The target is a bacterial DUF971 domain-containing protein: MVTLPTGFELAPQARELILTWTDGEVTRHDYTELRRLCPCANCEIERDKVRQSMGLRIISGTRPHPAAPLLLKVEPVGRYALRFEWEDGHSAGIYPFAFLREHRLE
The starting binder, a nanobody numbered sequentially along the chain: QVKLQESGGGLVQPGGSLRLSCASSVPVSTHFFNGWYRQAPGKQRELVAGIYMDGFTVYADSVKGRFTISRDDAKNTVFLQMNSLTTEDTAVYYCNAGILEGYRVEQYWGQGTQVTVSS

Predicted starting complex, target first:
């Protein structure tokens, strides 16, 4: 059976997104990791800047470990992905289902 | 509020066919996912067939080619056509709807309908 979400739910007290899947699995996804791994172009660029800075031996101790914003909204995008709206106003990330399945809490 | 009503279960001989129906009290256009699940005695409930809002379908390997899920939006009904039944298909069959309500998918379940495949 093709592995796809059958549902999703926000658990803000635990700061987790919970997905249910066609194979009966339930996966949990930490807001901090979801926000850190946002696949949108601007977030990729920002991660590349941090990587370049570290490669140039300019380690910014001021690069904040972002406090996880709340995930406010989850919106399906076709049969491929979810789009997230974050408390910090960021909403450009489109997270493929395969990506979410792979990046879950253990 | 949301009510799912299954029908079409019963006793059938091996090799026979049954058609299950799941009537919804709300438009199926609000359904993210509709699934038929089954639970045999002593086993976990499993998804056997599902249909998404855009008409995409998924099937358990054990029923692929024998079962067909379909949806009639005008009747607010989801169907499961079950052909070439075997005793391994004996179970209670549950209709499930995942309905998009705001920013999450709420799960609703029917009461179940018994399918018994026996000579």
């Amino acid at each position: 059976m093709v592995t796809l979400p059958t549902g999703f739910e926000l658990a803000p007290q635990a700061r987790e997104l919970i997905l249910t899947w066609t194979d009966g699995e339930v996966t949990r996804h930490d807001y901090t990791e979801l926000r850190r791994l946002c696949p949108c172009a601007n977030c990729e660029i920002e991660r590349d800047k941090v990587r370049q800075s570290m490669g140039l031996r300019i380690i910014s101790g001021t690069r904040p470990h972002p406090a996880a914003p709340l995930l406010l909204k989850v919106e399906p995008v076709g049969r491929y992905a979810l789009r997230f709206e974050w408390e910090d106003g960021h909403s450009a990330g489109i997270y493929p289902f395969a990506f979410l399945r792979e990046h879950r809490l253990e | 509020q949301v009510k799912l009503q299954e029908s079409g279960g019963g006793l059938v001989q091996p090799g026979g066919s049954l058609r299950l129906s799941c009537a919804s009290s709300v438009p199926v256009s609000t359904h993210f996912f509709n699934g038929w699940y089954r639970q045999a005695p002593g086993k976990q409930r499993e998804l056997v067939a599902g249909i998404y809002m855009d008409g995409f379908t998924v099937y358990a390997d054990s029923v692929k080619g024998r079962f067909t899920i379909s949806r009639d939006d005008a009747k607010n009904t989801v169907f499961l056509q079950m052909n070439s039944l075997t005793t391994e298909d004996t179970a209670v069959y549950y209709c499930n709807a995942g309905i998009l309500e705001g920013y999450r998918v709420e799960q609703y379940w029917g009461q179940g309908t018994q399918v018994t495949v026996s000579s």

The site is centred on the target strand from Thr6 to Leu10, with Leu4 and Pro5 leading into it and Pro76 and Arg79 nearby. It is largely greasy, offers exposed backbone, and carries charge at Glu9 and Arg79. In the starting design, binder CDR1 places Phe32 on target Thr6 and Pro76, and Phe33 on Thr6. In CDR2, Tyr52 packs on Leu4 and its side chain hydrogen-bonds to the backbone of Pro5, while Asp54 forms a salt bridge with Arg79. In CDR3, Val105 packs on Gly7 and Phe8 and pairs backbone to backbone with Phe8. All structures and effects here are computed, not measured: each effect comes from comparing how favorably a structure predictor rates the modelled interfaces.

The first candidate puts methionine in place of Phe32 in CDR1 and valine in place of Arg104 in CDR3. Phe32 packs on the target's Thr6 and Pro76; Arg104 lies against its Glu9. Together the edits bring a large predicted loss, and the parent stays as it is. The model no longer places the binder with confidence, so there are no new contacts to read. The pair removes an aromatic ring and a positive charge facing an acid, and either could matter.

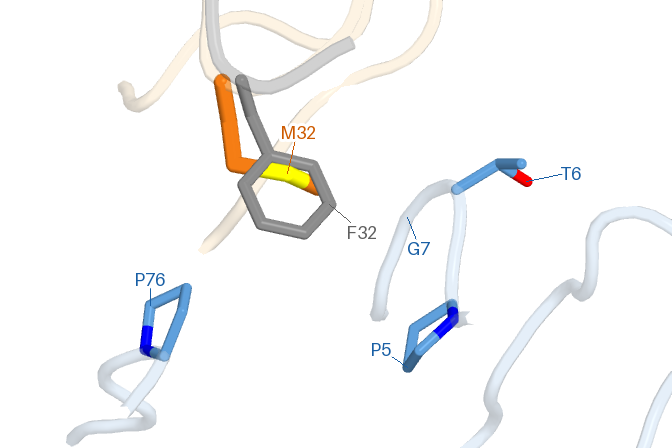
Methionine in place of Phe32, near target residues Pro5, Thr6, Gly7 and Pro76, with the old side chain gray, the new one orange and the target blue. Here and below, any dashes link polar atoms that lie close in one sampled model; the text follows the consensus of the predictions, so the two can differ.

The next candidate carries leucine in place of Tyr59, which only grazes target Met1 from CDR2, and tryptophan in place of Val105, the CDR3 residue on Gly7 and Phe8. The pair is predicted to be neutral, so neither edit is kept. Trp105 reaches Thr6 as well as Gly7 and Phe8, but the backbone pairing with Phe8 disappears. Broader packing may offset that lost bond.

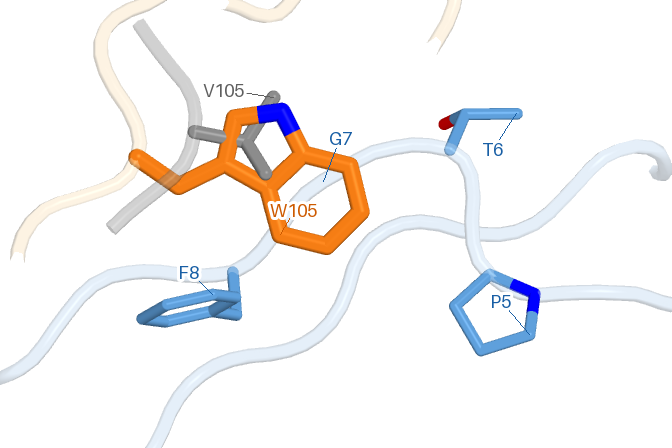
Tryptophan in place of Val105, beside target residues Pro5, Thr6, Gly7 and Phe8.

Now tyrosine replaces Arg104 alone. The arginine packs on target Glu9 from CDR3. This edit is predicted to be tolerated, with no real change, and the parent keeps its arginine. Tyr104 still packs on Glu9, which suggests that contact here does not strictly need a positive charge.

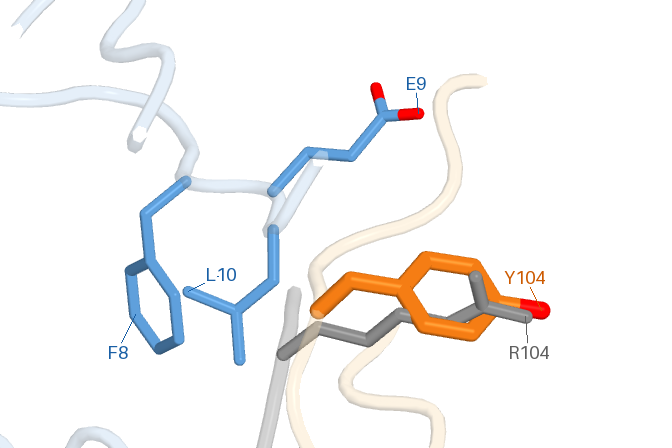
Tyrosine in place of Arg104, beside target residues Phe8, Glu9 and Leu10.

Another candidate has valine in place of Tyr103, a CDR3 residue that packs on target Lys73. Predicted affinity is essentially unchanged, and the edit is not adopted. Val103 turns to Leu10 instead, packing on it and pairing with it backbone to backbone, while Arg104 gains a salt bridge with Glu9. A small greasy side chain suits leucine, though the added contacts bring no predicted gain.

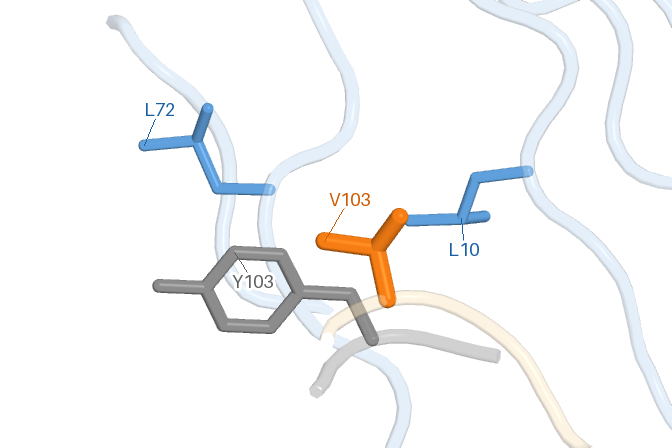
Valine in place of Tyr103, with the old binder laid onto the new pose, near target residues Leu10 and Leu72.

Two tyrosines come next: one in place of Phe33, which packs on target Thr6 from CDR1, and one in place of Val105, on Gly7 and Phe8. The double edit is predicted to be strongly damaging, and the parent is retained. No confident placement remains. Both edits add a polar hydroxyl to a greasy contact, a possible cause, but the pair cannot say which one hurts.

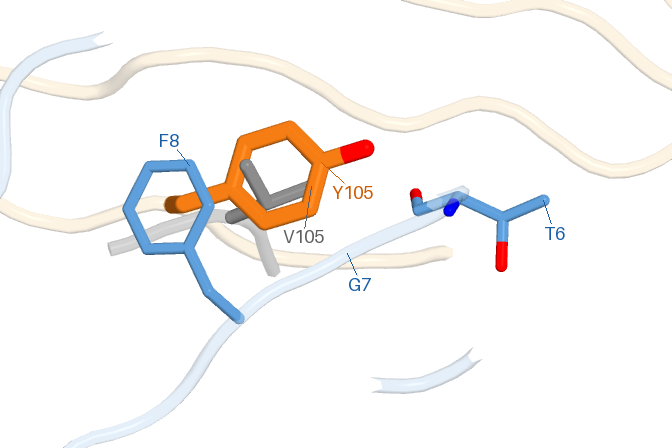
Tyrosine in place of Val105, with the variant laid onto the earlier design's pose, near target residues Thr6, Gly7 and Phe8.

Tyrosine at 105 appears again, this time with leucine in place of Phe32, the CDR1 ring on target Thr6 and Pro76. The candidate ranks far worse, and neither edit goes forward. Again the model finds no dependable pose. Tyr105 is common to both failed pairs, which casts suspicion on it, but the loss of the ring at 32 is an equally open explanation here.

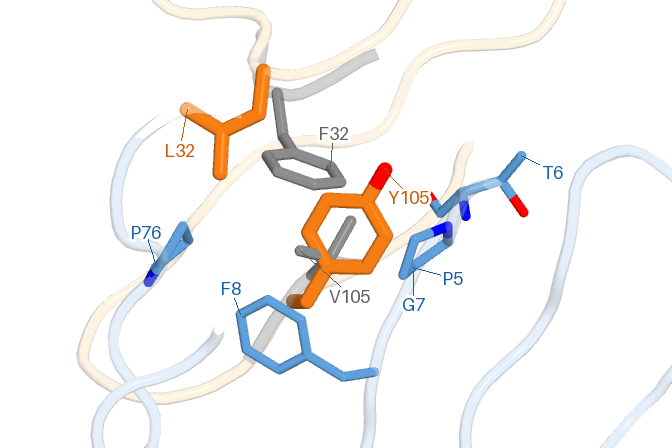
Leucine in place of Phe32 and tyrosine in place of Val105, with the variant laid onto the earlier design's pose, near target residues Pro5, Thr6, Gly7, Phe8 and Pro76.

At the same CDR1 position, tryptophan now replaces Phe32, whose ring covers target Thr6 and Pro76. The edit is predicted to be advantageous, a clear gain, and Trp32 joins the parent. It keeps both contacts and adds Pro5 and Phe8; Arg104 also forms a salt bridge with Glu9. The larger aromatic surface probably covers more of this greasy patch.

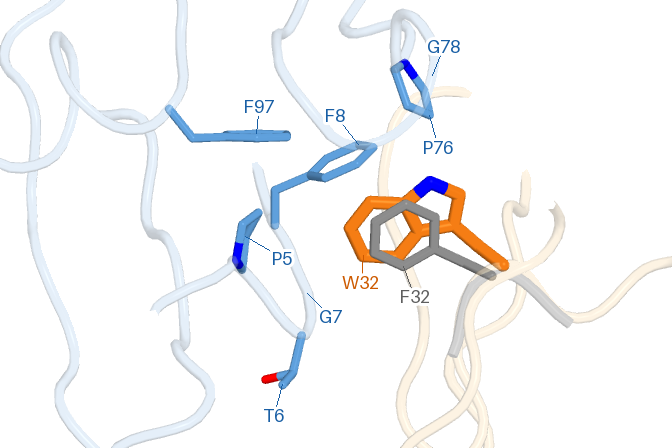
Tryptophan in place of Phe32, among target residues Pro5, Thr6, Gly7, Phe8, Pro76, Gly78 and Phe97.

With Trp32 in place, the following candidate puts leucine in place of Phe33, which packs on target Thr6, and arginine in place of Glu101, a CDR3 residue with no steady target contact. Predicted affinity increases clearly, and both edits are carried forward. Leu33 still packs on Thr6, and Tyr103 gains backbone pairing with Leu10, while Arg104 loses its salt bridge with Glu9. The smaller Leu33 may fit better beside Trp32, but the pair does not separate its effect from that of Arg101.

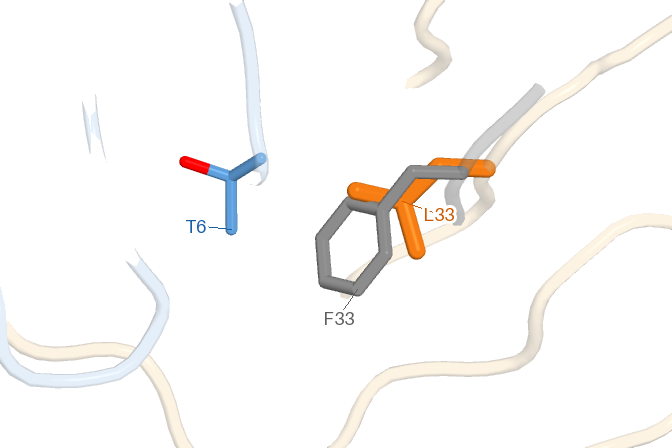
Leucine in place of Phe33, beside target residue Thr6.

Methionine then takes the place of Val105, which packs on target Gly7 and Phe8 and pairs with the Phe8 backbone. This single edit is predicted to be severely deleterious, so Val105 remains. Met105 retains all those contacts, but Trp32 lets go of Thr6. The longer side chain may crowd its surroundings; the contacts alone hardly account for so large a loss.

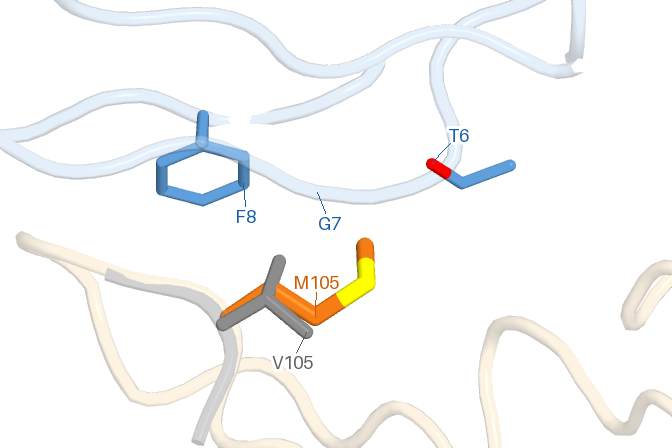
Methionine in place of Val105, beside target residues Thr6, Gly7 and Phe8.

The next candidate combines phenylalanine in place of His31, a CDR1 residue without steady target contact, and serine in place of Tyr103, which packs on target Leu10 and pairs with its backbone. The result is predicted to be neutral, and the parent does not change. Ser103 moves to Val74, packing on it and hydrogen-bonding to its backbone through the side chain. That polar contact may compensate for what is lost at Leu10.

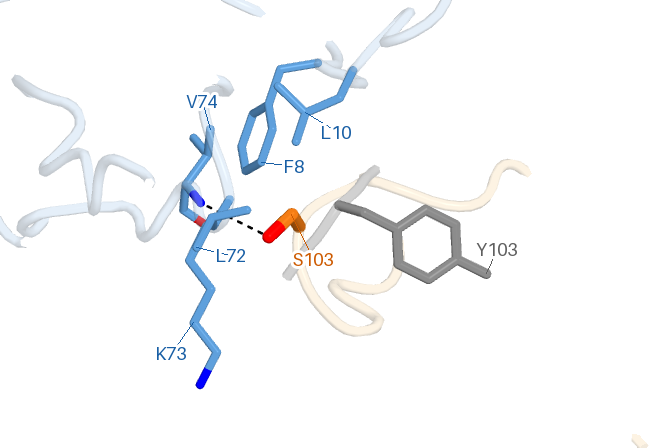
Serine in place of Tyr103, near target residues Phe8, Leu10, Leu72, Lys73 and Val74.

In CDR1, phenylalanine now replaces both Trp32, which packs on target Pro5, Thr6 and Pro76, and Leu33, which packs on Thr6. A large predicted loss follows, and the parent keeps Trp32 and Leu33. Phe32 no longer reaches Pro5, Phe33 still touches Thr6, and Tyr103 loses its backbone pairing with Leu10. The smaller ring at 32 covers less surface, a plausible contributor, though the two edits are not separated.

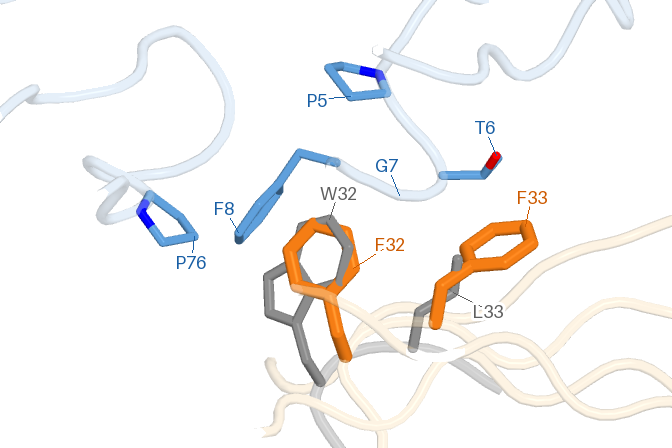
Phenylalanine in place of both Trp32 and Leu33, near target residues Pro5, Thr6, Gly7, Phe8 and Pro76.

Proline is tried in place of Arg101, a CDR3 residue that makes no steady contact with the target. The candidate ranks far worse, and Arg101 stays. Pro101 makes no steady contact either, so the explanation must be indirect. Proline restricts the backbone, which may disturb the shape of the loop.

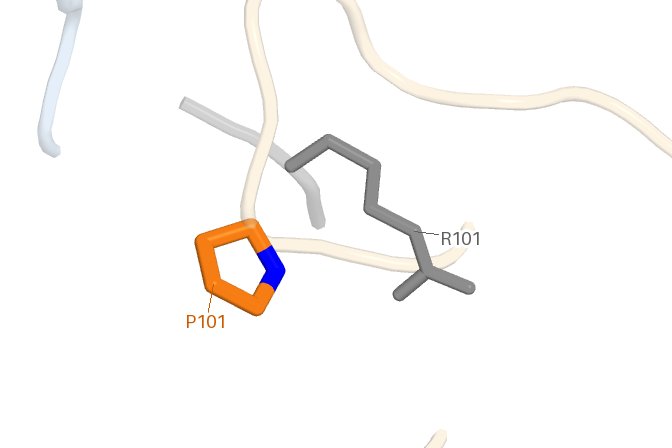
Proline in place of Arg101, with no target residue close enough to be drawn.

In CDR2, glutamate takes the place of Tyr52, which packs on target Leu4 and hydrogen-bonds to the backbone of Pro5. The edit is predicted to be highly damaging and is dropped. The binder no longer has a confident pose. Glutamate brings a negative charge and no aromatic ring, a poor match for a greasy surface.

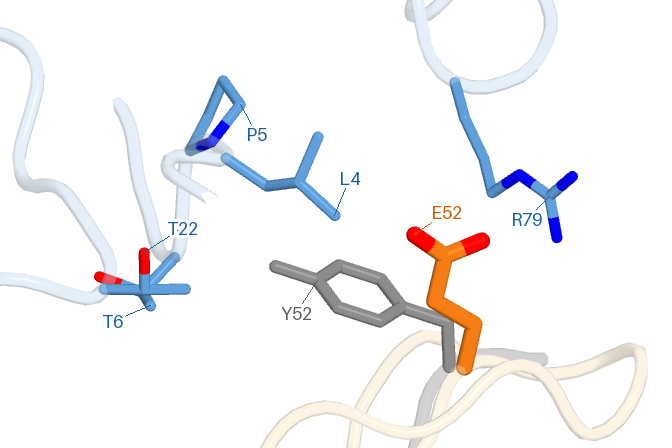
Glutamate in place of Tyr52, with the variant laid onto the earlier design's pose, near target residues Leu4, Pro5, Thr6, Thr22 and Arg79.

Valine then replaces Ile99, a CDR3 residue with no steady target contact. The edit is predicted to be beneficial, a clear gain, and Val99 enters the parent. It does not touch the target steadily either. The slightly smaller side chain might ease packing within the binder, but the contacts do not explain the improvement.

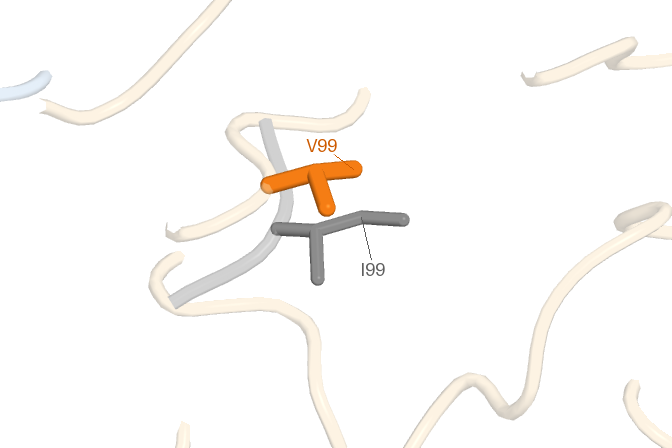
Valine in place of Ile99, with no target residue close enough to be drawn.

Position 52 returns with tryptophan in place of tyrosine. In the current parent, Tyr52 packs on target Pro76 and Phe97 and hydrogen-bonds to the backbone of Pro5. Predicted affinity decreases sharply, and Tyr52 is kept. Trp52 packs on Leu4 and Pro76 but loses the hydrogen bond and Phe97, while Phe56 and Val58 both leave Tyr80. Tryptophan is aromatic but bulkier, and it lacks tyrosine's hydroxyl, which may be why it cannot stand in.

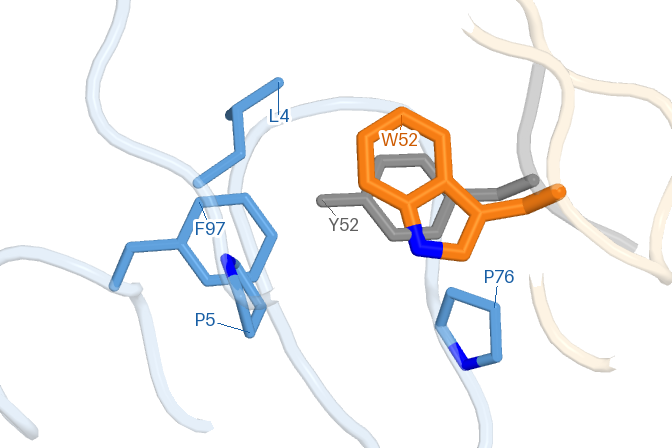
Tryptophan in place of Tyr52, near target residues Leu4, Pro5, Pro76 and Phe97.

One more CDR3 pair puts tyrosine in place of Arg104, which packs on target Glu9, and serine in place of Val105, which packs on Gly7 and Phe8 and pairs with the Phe8 backbone. Together they are predicted to be strongly deleterious, and neither is adopted. The pose shifts. Ser105 keeps the backbone pairing and adds a side-chain hydrogen bond to the Phe8 backbone, yet loses Gly7; Tyr104 barely meets Glu9, and Trp32 leaves Phe8 and Leu82. Small, polar serine offers less greasy surface than valine, a likely but unisolated factor.

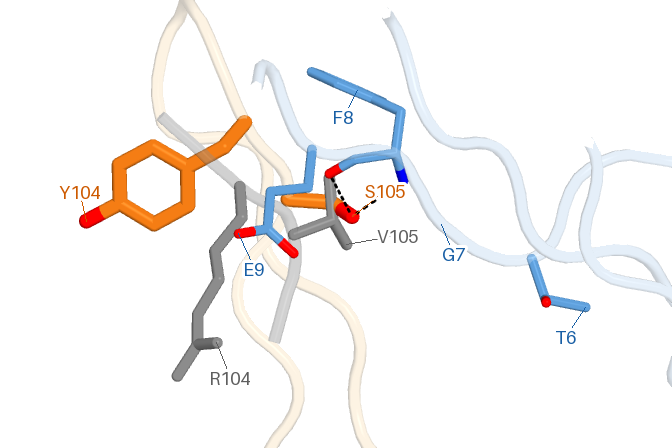
Serine in place of Val105 and tyrosine in place of Arg104, near target residues Thr6, Gly7, Phe8 and Glu9.

The best design overall is therefore the parent carrying Trp32, Leu33, Val99 and Arg101. It ranks far better than the starting binder, and its modelled interface is confident: QVKLQESGGGLVQPGGSLRLSCASSVPVSTHWLNGWYRQAPGKQRELVAGIYMDGFTVYADSVKGRFTISRDDAKNTVFLQMNSLTTEDTAVYYCNAGVLRGYRVEQYWGQGTQVTVSS

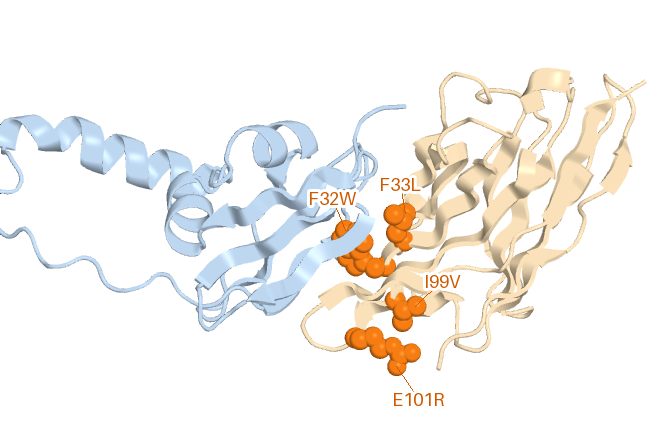
The whole final complex, with the target pale blue, the binder pale orange and the side chains that differ from the start shown as orange spheres.

For this target, the predictions favor a broad aromatic anchor at position 32: tryptophan spans Pro5, Thr6, Gly7, Phe8, Pro76 and Leu82. Leucine at 33 goes well with it on Thr6, although its own share of the gain is unproven. Position 52 calls for tyrosine, which combines a ring with a hydrogen bond to the Pro5 backbone; neither an acid nor a larger ring replaces it. Position 105 favors valine against Gly7 and Phe8. Methionine alone is costly there, and tyrosine and serine appear only in losing pairs, while tryptophan is tolerated alongside the edit at 59.

Other positions are more forgiving. Position 103 accepts valine, and also serine when paired with the change at 31. Position 104 lies against Glu9 and tolerates tyrosine in the starting design, though both pairs that change it along with a key neighbor lose heavily. Away from the contacts, the predictions favor valine at 99 and disfavor proline at 101, a reminder that residues that never touch the target can still matter. What to avoid, then, is shrinking the aromatic anchor, putting charge at 52, and stiffening the CDR3 loop with proline.